# Designing a nanobody against a bacterial ferredoxin

The target is a bacterial ferredoxin, a small iron–sulfur protein that carries electrons. The site is a cysteine-rich surface made of loops and neighbouring helices, with both nonpolar and acidic side chains.

Target sequence: MPHVVTEKCIKCKYTECVESCPVSCFHEGQNMVVIDPDTCIDCGVCETTCPIGACVADSDPQAAAFADLNREYAAKWPSISSKKAPFDDADAWKDVPNKAKDHFSPEPGEGA

The binder is a nanobody of 118 residues, numbered sequentially along the chain rather than by an antibody scheme.

Starting design: QVQLQESGGGLVQAGGSLRLSCAASAADFSGYFMGWYRQAPGKERAAAAAAYRGKPVIAADSVKGRFTISRDNAKNTVYLQMNSLKPEDTAVYYCAAFDVETKSPDYWGQGTQVTVSS

Co-folded model of the target and the binder:
Amino acid sequence: MPHVVTEKCIKCKYTECVESCPVSCFHEGQNMVVIDPDTCIDCGVCETTCPIGACVADSDPQAAAFADLNREYAAKWPSISSKKAPFDDADAWKDVPNKAKDHFSPEPGEGA
Amino acid sequence: QVQLQESGGGLVQAGGSLRLSCAASAADFSGYFMGWYRQAPGKERAAAAAAYRGKPVIAADSVKGRFTISRDNAKNTVYLQMNSLKPEDTAVYYCAAFDVETKSPDYWGQGTQVTVSS
Repeated sequence: MPHVVTEKCIKCKYTECVESCPVSCFHEGQNMVVIDPDTCIDCGVCETTCPIGACVADSDPQAAAFADLNREYAAKWPSISSKKAPFDDADAWKDVPNKAKDHFSPEPGEGA
Repeated sequence: QVQLQESGGGLVQAGGSLRLSCAASAADFSGYFMGWYRQAPGKERAAAAAAYRGKPVIAADSVKGRFTISRDNAKNTVYLQMNSLKPEDTAVYYCAAFDVETKSPDYWGQGTQVTVSS
């Protein structure tokens, strides 16, 4: 069962998970990353490496709410395999509620 | 078949060190993603460190700078060097192997207890 990126990633994008992923299953949007569920090997390293807990196991109650978002945008957004700097104000956004509703951007990132 | 056996756990005083070993008794491990996971009392199992093709990852911030993962492909063995141990490192430590190419079922060791006393 694949891991899922939740709304906690929105406007933070620490990308520690990207660097640690052995199969490069991450895809980059303008203000978050998502997991391609068909590539993920479910090793769980991303859940631990993310400093804010944005990556969760499929068994986590949060996963169901974001699984479709991850699948849809993994198909649309470019792959990312190298860590990037988080947004300058990522720490201010890490605990903001309802980011998927209020702040999600469907636009792709640059990838790579 | 991949079979994993952990060793090196035990009781140690805070500030001490332990080296965990995970030996594979089966075919070449060079193509596997290998990880050390730990489960503290009352908590879910979580990644501590992993290695793939010589790229080490220290997954948990709380052990960064204290734990080092290394891999000897000739011996089909992965090691976790744990320095400056703290009581919060007390857990059962599991070795796991993931076949990146086939996405076959993952393999897990039976676990080795690490207990850090103050």

All structures and effects on binding described here come from computational prediction, not from laboratory measurement. Each mutant is made from the best design so far, the current lead, and compared with it. Substitutions are always in the binder.

At the start, the binder's Phe33 in CDR1 lies against target Pro22, Cys43 and Val45. CDR2 meets target Glu19, Ser20, Pro22 and Thr48, while CDR3 reaches Val23 and the loop from Asp38 to Cys43. The framework also takes part: Tyr37 hydrogen-bonds to the backbone of target Cys43, and Ala47 rests on target Val45 and makes a backbone hydrogen bond to Thr48.

## Phe33 and the surrounding loops

The first mutant has histidine in place of Phe33, leucine in place of Tyr52 and lysine in place of Ala59. The two original rings share target Pro22, and the alanine sits against target Thr48. It ranks far lower than the starting design, and the prediction finds no reliable pose. Aromatic rings stack well on proline, so altering both may be costly, although a long lysine could also crowd the threonine.

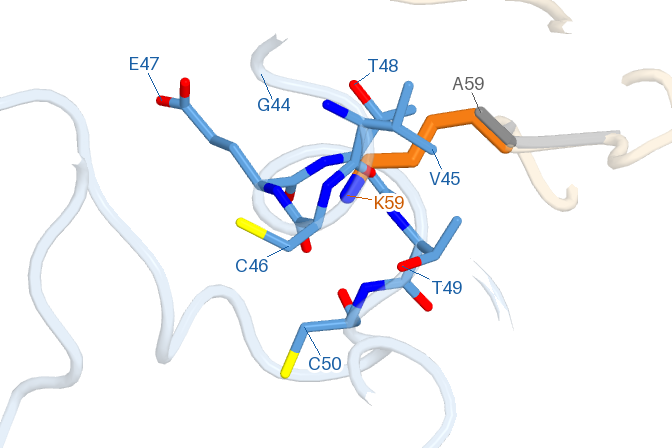
Lysine in place of Ala59, overlaid on the starting pose near target Val45, Glu47 and Thr48, with the old side chain gray, the new one orange and the target blue. Throughout, dashed lines are the polar contacts of just the one model drawn; the discussion ignores those that don't recur across predictions.

Next come isoleucine in place of Phe33, glycine in place of Tyr52 and isoleucine in place of Phe98, which packs on target Ile41 and Cys43. This mutant comes out far behind in the prediction, again without a dependable placement. Three rings leave the interface together, so the loss cannot be assigned to any one.

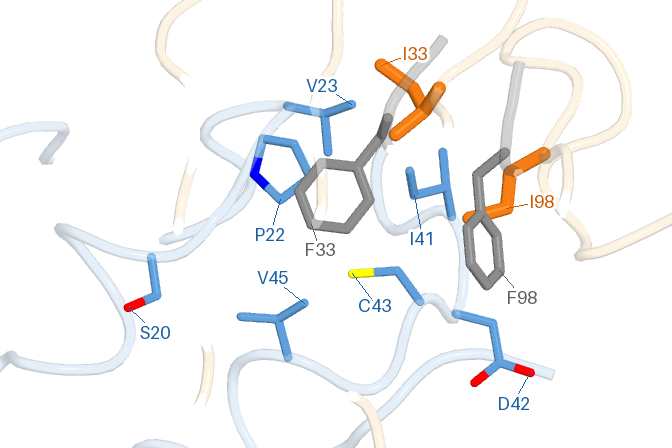
Isoleucine in place of both Phe33 and Phe98, near target Pro22, Ile41, Cys43 and Val45.

Another mutant combines methionine in place of Phe33, tyrosine in place of Ala59 and lysine in place of Val100, whose partner is target Val23. It ranks much worse, and its position on the target is uncertain. A flexible chain replacing a ring, extra bulk beside target Thr48 and a charge at a nonpolar contact are all plausible causes.

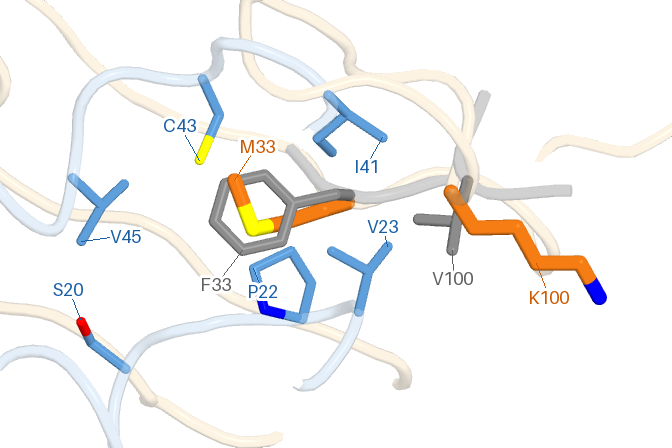
Methionine in place of Phe33 and lysine in place of Val100, overlaid on the starting pose near target Pro22, Val23 and Cys43.

## CDR3 and the region around target Ile41

Within CDR3, a mutant takes alanine in place of Phe98, arginine in place of Lys103 and leucine in place of Pro105. The phenylalanine covers target Ile41 and Cys43, the lysine bonds to the backbone of target Asp38 and leans on Thr39, and the proline has no lasting contact. The mutant comes out ahead in the prediction and becomes the current lead, carrying all three substitutions forward.

Ala98 only grazes target Ile41, but Arg103 now packs on Ile41 and Asp38 while keeping the backbone bond, and Leu105 reaches target Cys43. The new side chains appear to take over the surface that the ring has vacated, though this comparison cannot divide the credit.

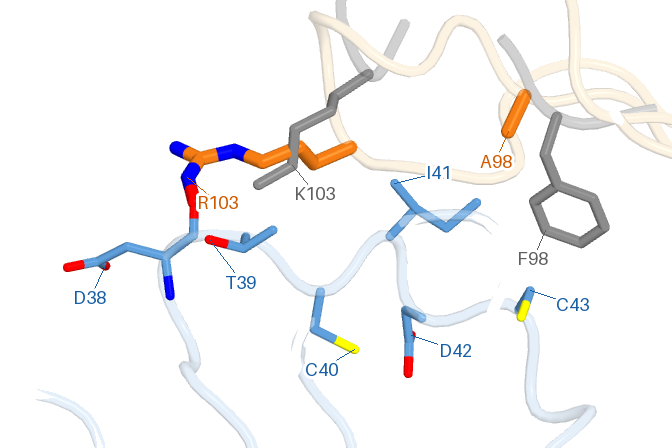
Arginine in place of Lys103 and alanine in place of Phe98, beside target Asp38, Thr39, Ile41 and Cys43.

In this lead, Phe33 touches target Pro22, Ile41 and Cys43, Thr102 has no stable partner, and Ser104 just brushes target Ile41. A mutant with tyrosine in place of Phe33 and arginine in place of both Thr102 and Ser104 ranks far lower. No convincing complex emerges, even though added positive charge might seem suited to an acidic target.

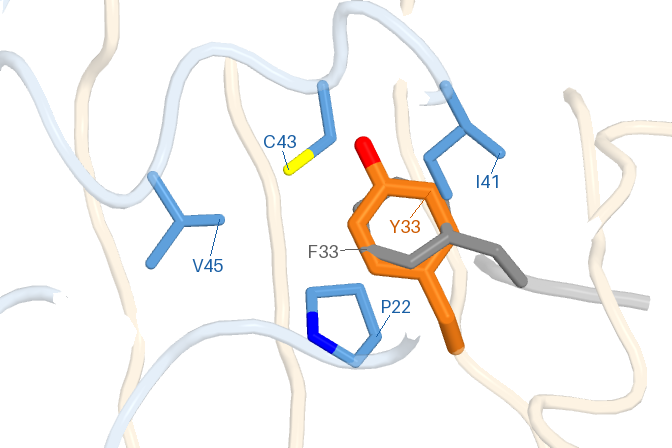
Tyrosine in place of Phe33, among target Pro22, Ile41, Cys43 and Val45.

Arginine in place of Ser104 is then tested alone, at that marginal contact with target Ile41. The mutant falls far behind the current lead in the prediction and lacks a reliable pose. This substitution would thus be enough to account for the preceding result. Serine's slight contact does not explain so large an effect, but it may help to shape the loop.

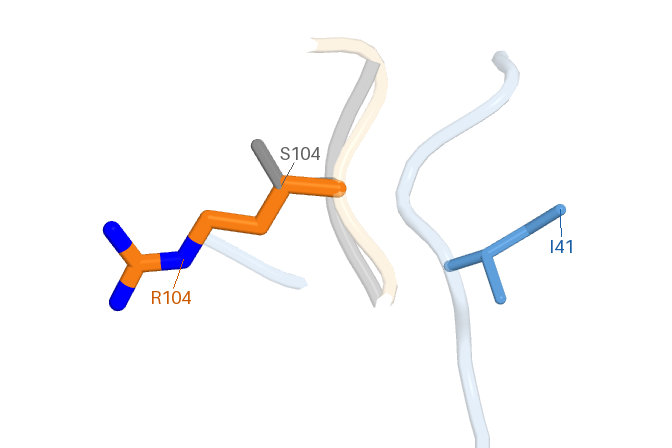
Arginine in place of Ser104, overlaid on the lead's pose beside target Ile41.

Tyrosine in place of Phe33 is also tested alone, adding a hydroxyl to the ring that meets target Pro22, Ile41 and Cys43. It ranks worse. The ring keeps these partners, but the binder shifts on the target, suggesting that this largely nonpolar spot accommodates the hydroxyl poorly.

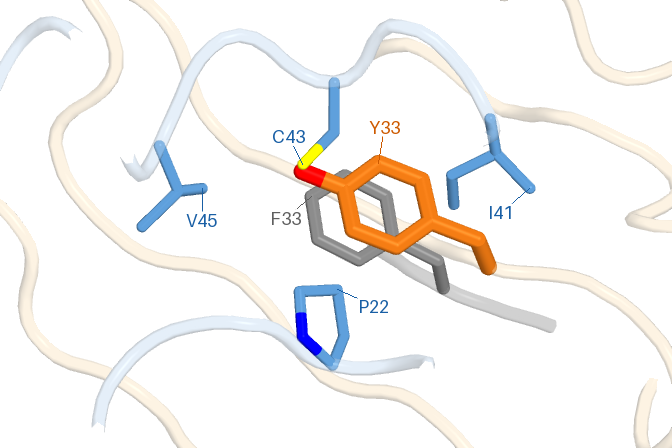
Tyrosine as the sole substitution, in place of Phe33, near target Pro22, Ile41 and Cys43.

Lysine in place of Arg103 restores the original residue where arginine bonds to the backbone of target Asp38 and packs on Asp38 and Ile41. The prediction puts this mutant behind the current lead. Lysine makes the same contacts, so they do not explain the difference. Arginine's broad, flat guanidinium group may simply fit this surface better.

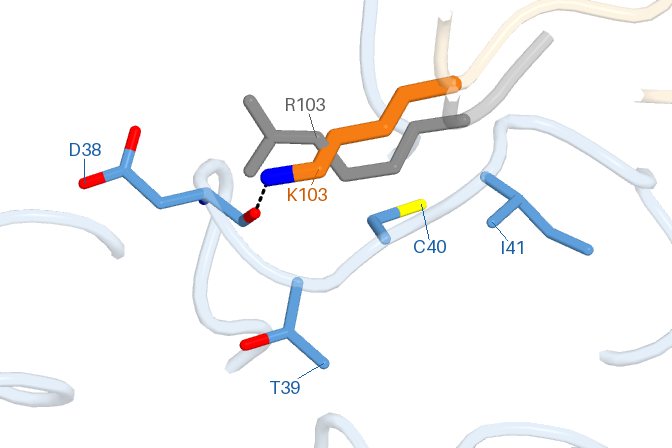
Lysine in place of Arg103, beside target Asp38, Thr39, Cys40 and Ile41.

Lysine in place of Arg103 next accompanies phenylalanine in place of Tyr52 and serine in place of Ala59, the residues resting on target Pro22 and Thr48 respectively. The mutant ranks far worse and cannot be placed with confidence. Since lysine alone costs less, one or both of the small CDR2 changes probably add to the penalty.

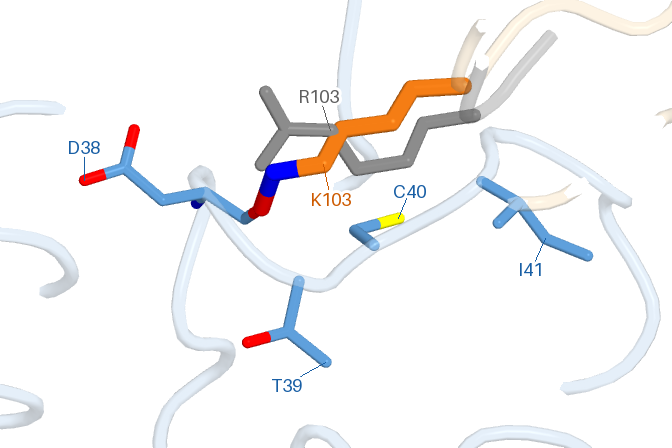
Lysine in place of Arg103 in the triple mutant, with target Asp38 through Ile41.

Histidine in place of Lys55 alters a residue that bonds to the backbone of target Glu19. It comes with tyrosine in place of Ser104, at the edge of target Ile41, and isoleucine in place of Leu105, on target Cys43. The combination ranks much lower, with no trustworthy pose. Histidine may lack the reach for the backbone bond, or the other substitutions may distort CDR3.

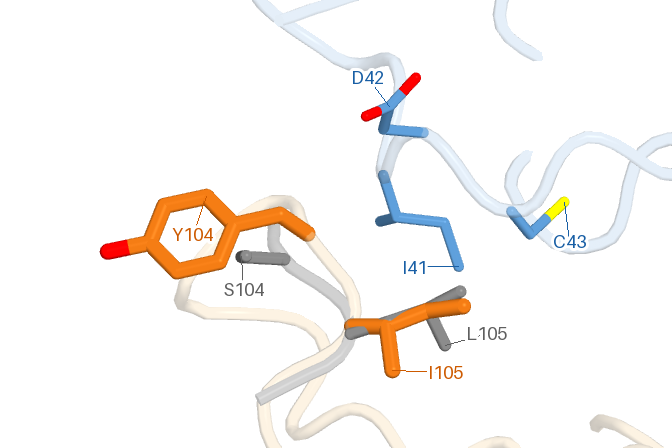
Isoleucine in place of Leu105 and tyrosine in place of Ser104, overlaid on the lead's pose near target Ile41, Asp42 and Cys43.

Another mutant carries serine in place of Tyr52, tyrosine in place of Arg103 and glycine in place of Ser104. The original residues meet target Pro22, Asp38 and Ile41. It comes out far behind in the prediction, which leaves its placement unresolved. Removing a ring from CDR2 and a positive charge from CDR3 may weaken both sides of the interface, and glycine could loosen the loop.

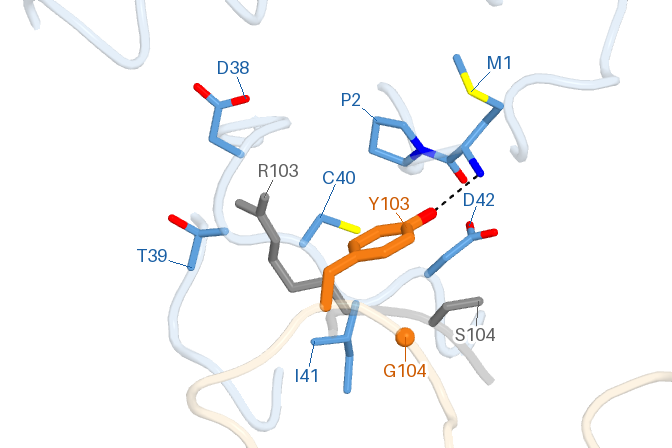
Tyrosine in place of Arg103 and glycine in place of Ser104, near target Asp38, Thr39, Ile41 and Asp42.

Tyrosine in place of Leu105 puts a ring where leucine packs on target Cys43. This single mutant ranks lower than the current lead. The tyrosine lies against target Asp42 instead, and trading a nonpolar contact for one with an acidic residue is the likely cost.

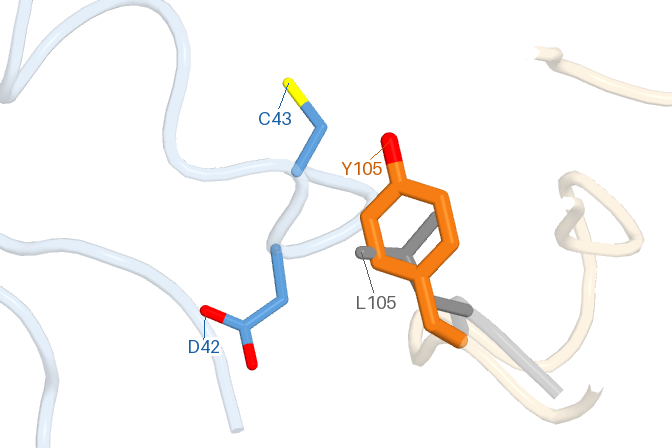
Tyrosine in place of Leu105, beside target Asp42 and Cys43.

## CDR2 and its neighbours at the interface

Leucine in place of Pro56 changes a CDR2 residue with no persistent target contact. The mutant ranks higher and becomes the current lead, so Leu56 is kept. The leucine makes no steady contact either, and any benefit is probably indirect. Releasing proline's backbone constraint may let the loop settle differently: in this lead, Tyr52 also reaches target Val23, and Lys55 also bonds to the backbone of target Cys21.

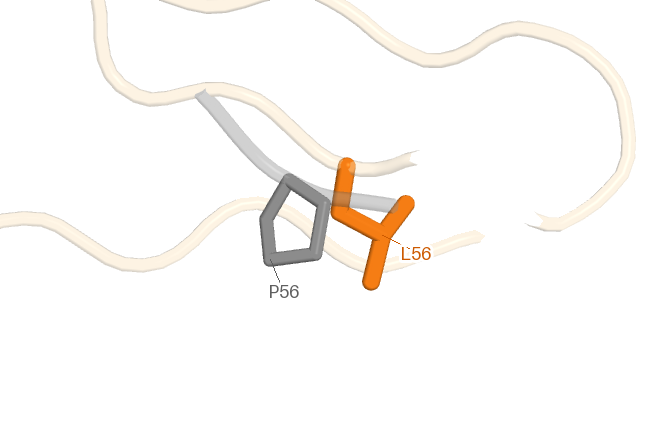
Leucine in place of Pro56, with no target residue close enough to be drawn.

The next mutant has aspartate in place of Tyr52, leucine in place of Val57 and methionine in place of Val100. In the current lead, the tyrosine covers target Pro22 and Val23, Val57 meets target Ser20, and Val100 meets target Ile41. The mutant ranks worse.

Asp52 touches only target Pro22, Leu57 stays on Ser20, and Met100 moves to Pro22. Phe33 exchanges target Ile41 for Val45, and the binder's Arg53 gains a bond to the backbone of target Pro22. Meanwhile, Lys55 loses its bond to target Cys21 and Arg103 no longer packs on target Asp38. The new contacts apparently fail to make up for those lost.

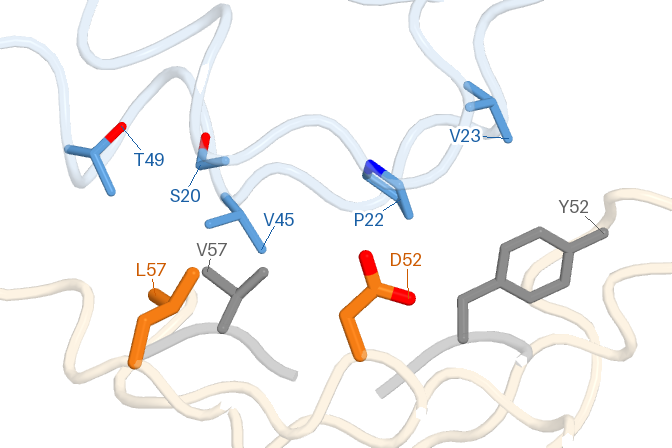
Leucine in place of Val57 and aspartate in place of Tyr52, near target Ser20, Pro22 and Val23.

Asparagine in place of Tyr52 changes only the residue spanning target Pro22 and Val23. This mutant comes out far behind in the prediction. Asparagine keeps the proline contact but misses the valine, and Lys55 loses its bond to the backbone of target Glu19. The ring therefore seems both to cover nonpolar surface and to help position its neighbour. The milder loss with aspartate may reflect that mutant's other substitutions and rearranged contacts.

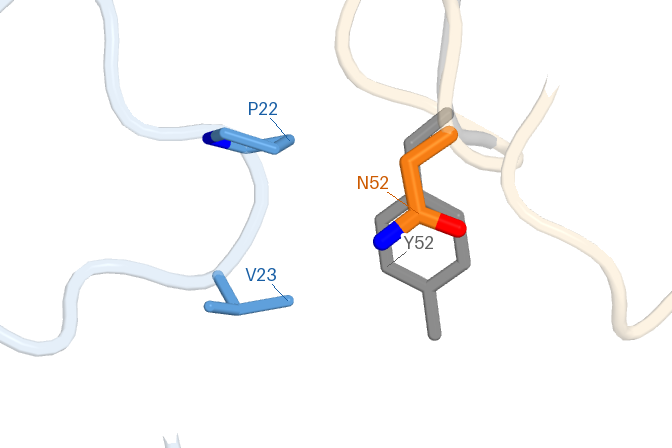
Asparagine in place of Tyr52, beside target Pro22 and Val23.

Leucine in place of Ala50, asparagine in place of Val57 and histidine in place of Ala59 alter residues facing the target's helices. Ala50 skims target Val45, Val57 rests on Ser20, and Ala59 on Thr48. The mutant ranks far lower and yields no credible pose. Enlarging both alanines may prevent a close approach, although the polar asparagine could also contribute.

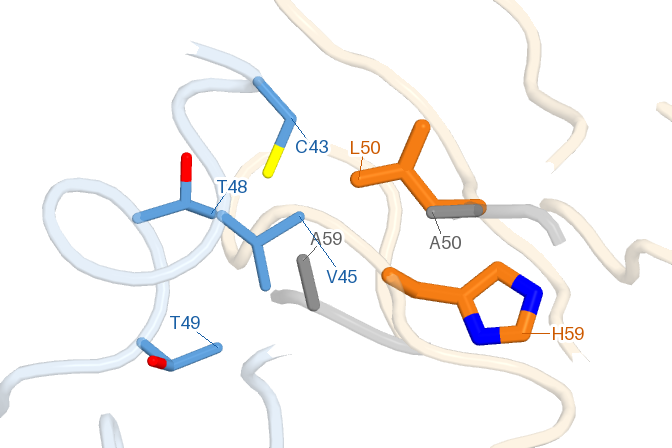
Histidine in place of Ala59 and leucine in place of Ala50, near target Val45, Thr48 and Thr49.

Glycine in place of Lys55 is combined with threonine in place of Ser104 and tyrosine in place of Leu105. The lysine bonds to the backbone of target Glu19 and Cys21, the serine grazes target Ile41, and the leucine covers target Cys43. This mutant ranks much worse. Neither Gly55 nor Thr104 holds a contact, Tyr105 only brushes target Ile41 and Asp42, and Arg103 leaves Ile41. The loss exceeds that for Tyr105 alone in the earlier lead, probably because both loops now give up contacts.

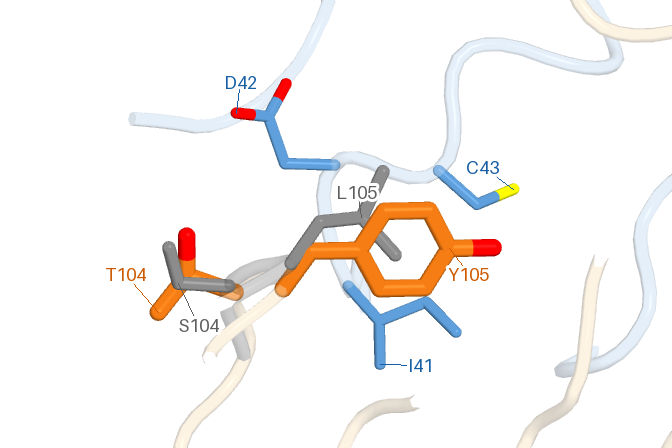
Tyrosine in place of Leu105 and threonine in place of Ser104, near target Ile41, Asp42 and Cys43.

## The final design and the target's preferences

The best design has leucine in place of Pro56, alanine in place of Phe98, arginine in place of Lys103 and leucine in place of Pro105. It comes out far ahead of the starting design in the prediction, with a moderately confident interface.

Final design: QVQLQESGGGLVQAGGSLRLSCAASAADFSGYFMGWYRQAPGKERAAAAAAYRGKLVIAADSVKGRFTISRDNAKNTVYLQMNSLKPEDTAVYYCAAADVETRSLDYWGQGTQVTVSS

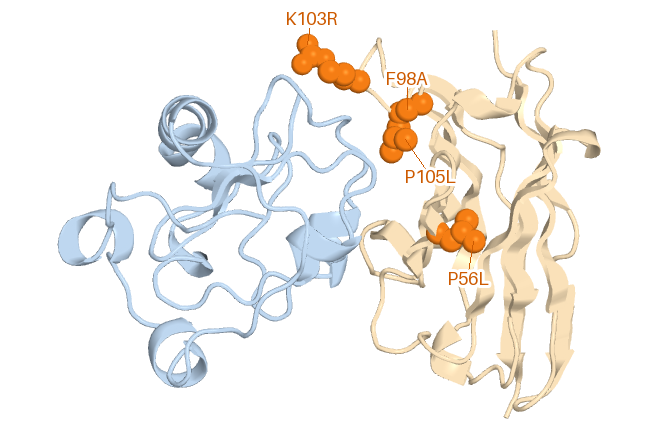
The whole final complex, with the target pale blue, the binder pale orange and the side chains that differ from the start as orange spheres.

The predictions favor nonpolar cover over target Pro22, Val23, Ile41 and Cys43, supplied by the binder's Phe33, Tyr52, Val100 and Leu105. They also favor long, basic side chains on either side. Lys55 reaches the backbone of target Glu19 and Cys21. In the final model, Arg103 bonds to the backbone of target Pro37 and Asp38, forms a salt bridge with Asp38 and packs on Ile41.

The binder's Tyr37 and Ala47 retain their framework contacts, and Val57 stays on target Ser20. Small residues at binder positions 50 and 59 appear to suit the helix bearing target Val45 and Thr48, though they were changed only in combinations. Leucine is preferred to proline at position 56 despite making no steady contact, and position 98 can be small when Arg103 and Leu105 are present.

In the binder, the predictions argue against a hydroxyl on the ring at position 33, a short polar residue at 52, lysine at 103 and tyrosine at 105. They also favor keeping Ser104, where arginine alone is enough to unsettle the modelled complex.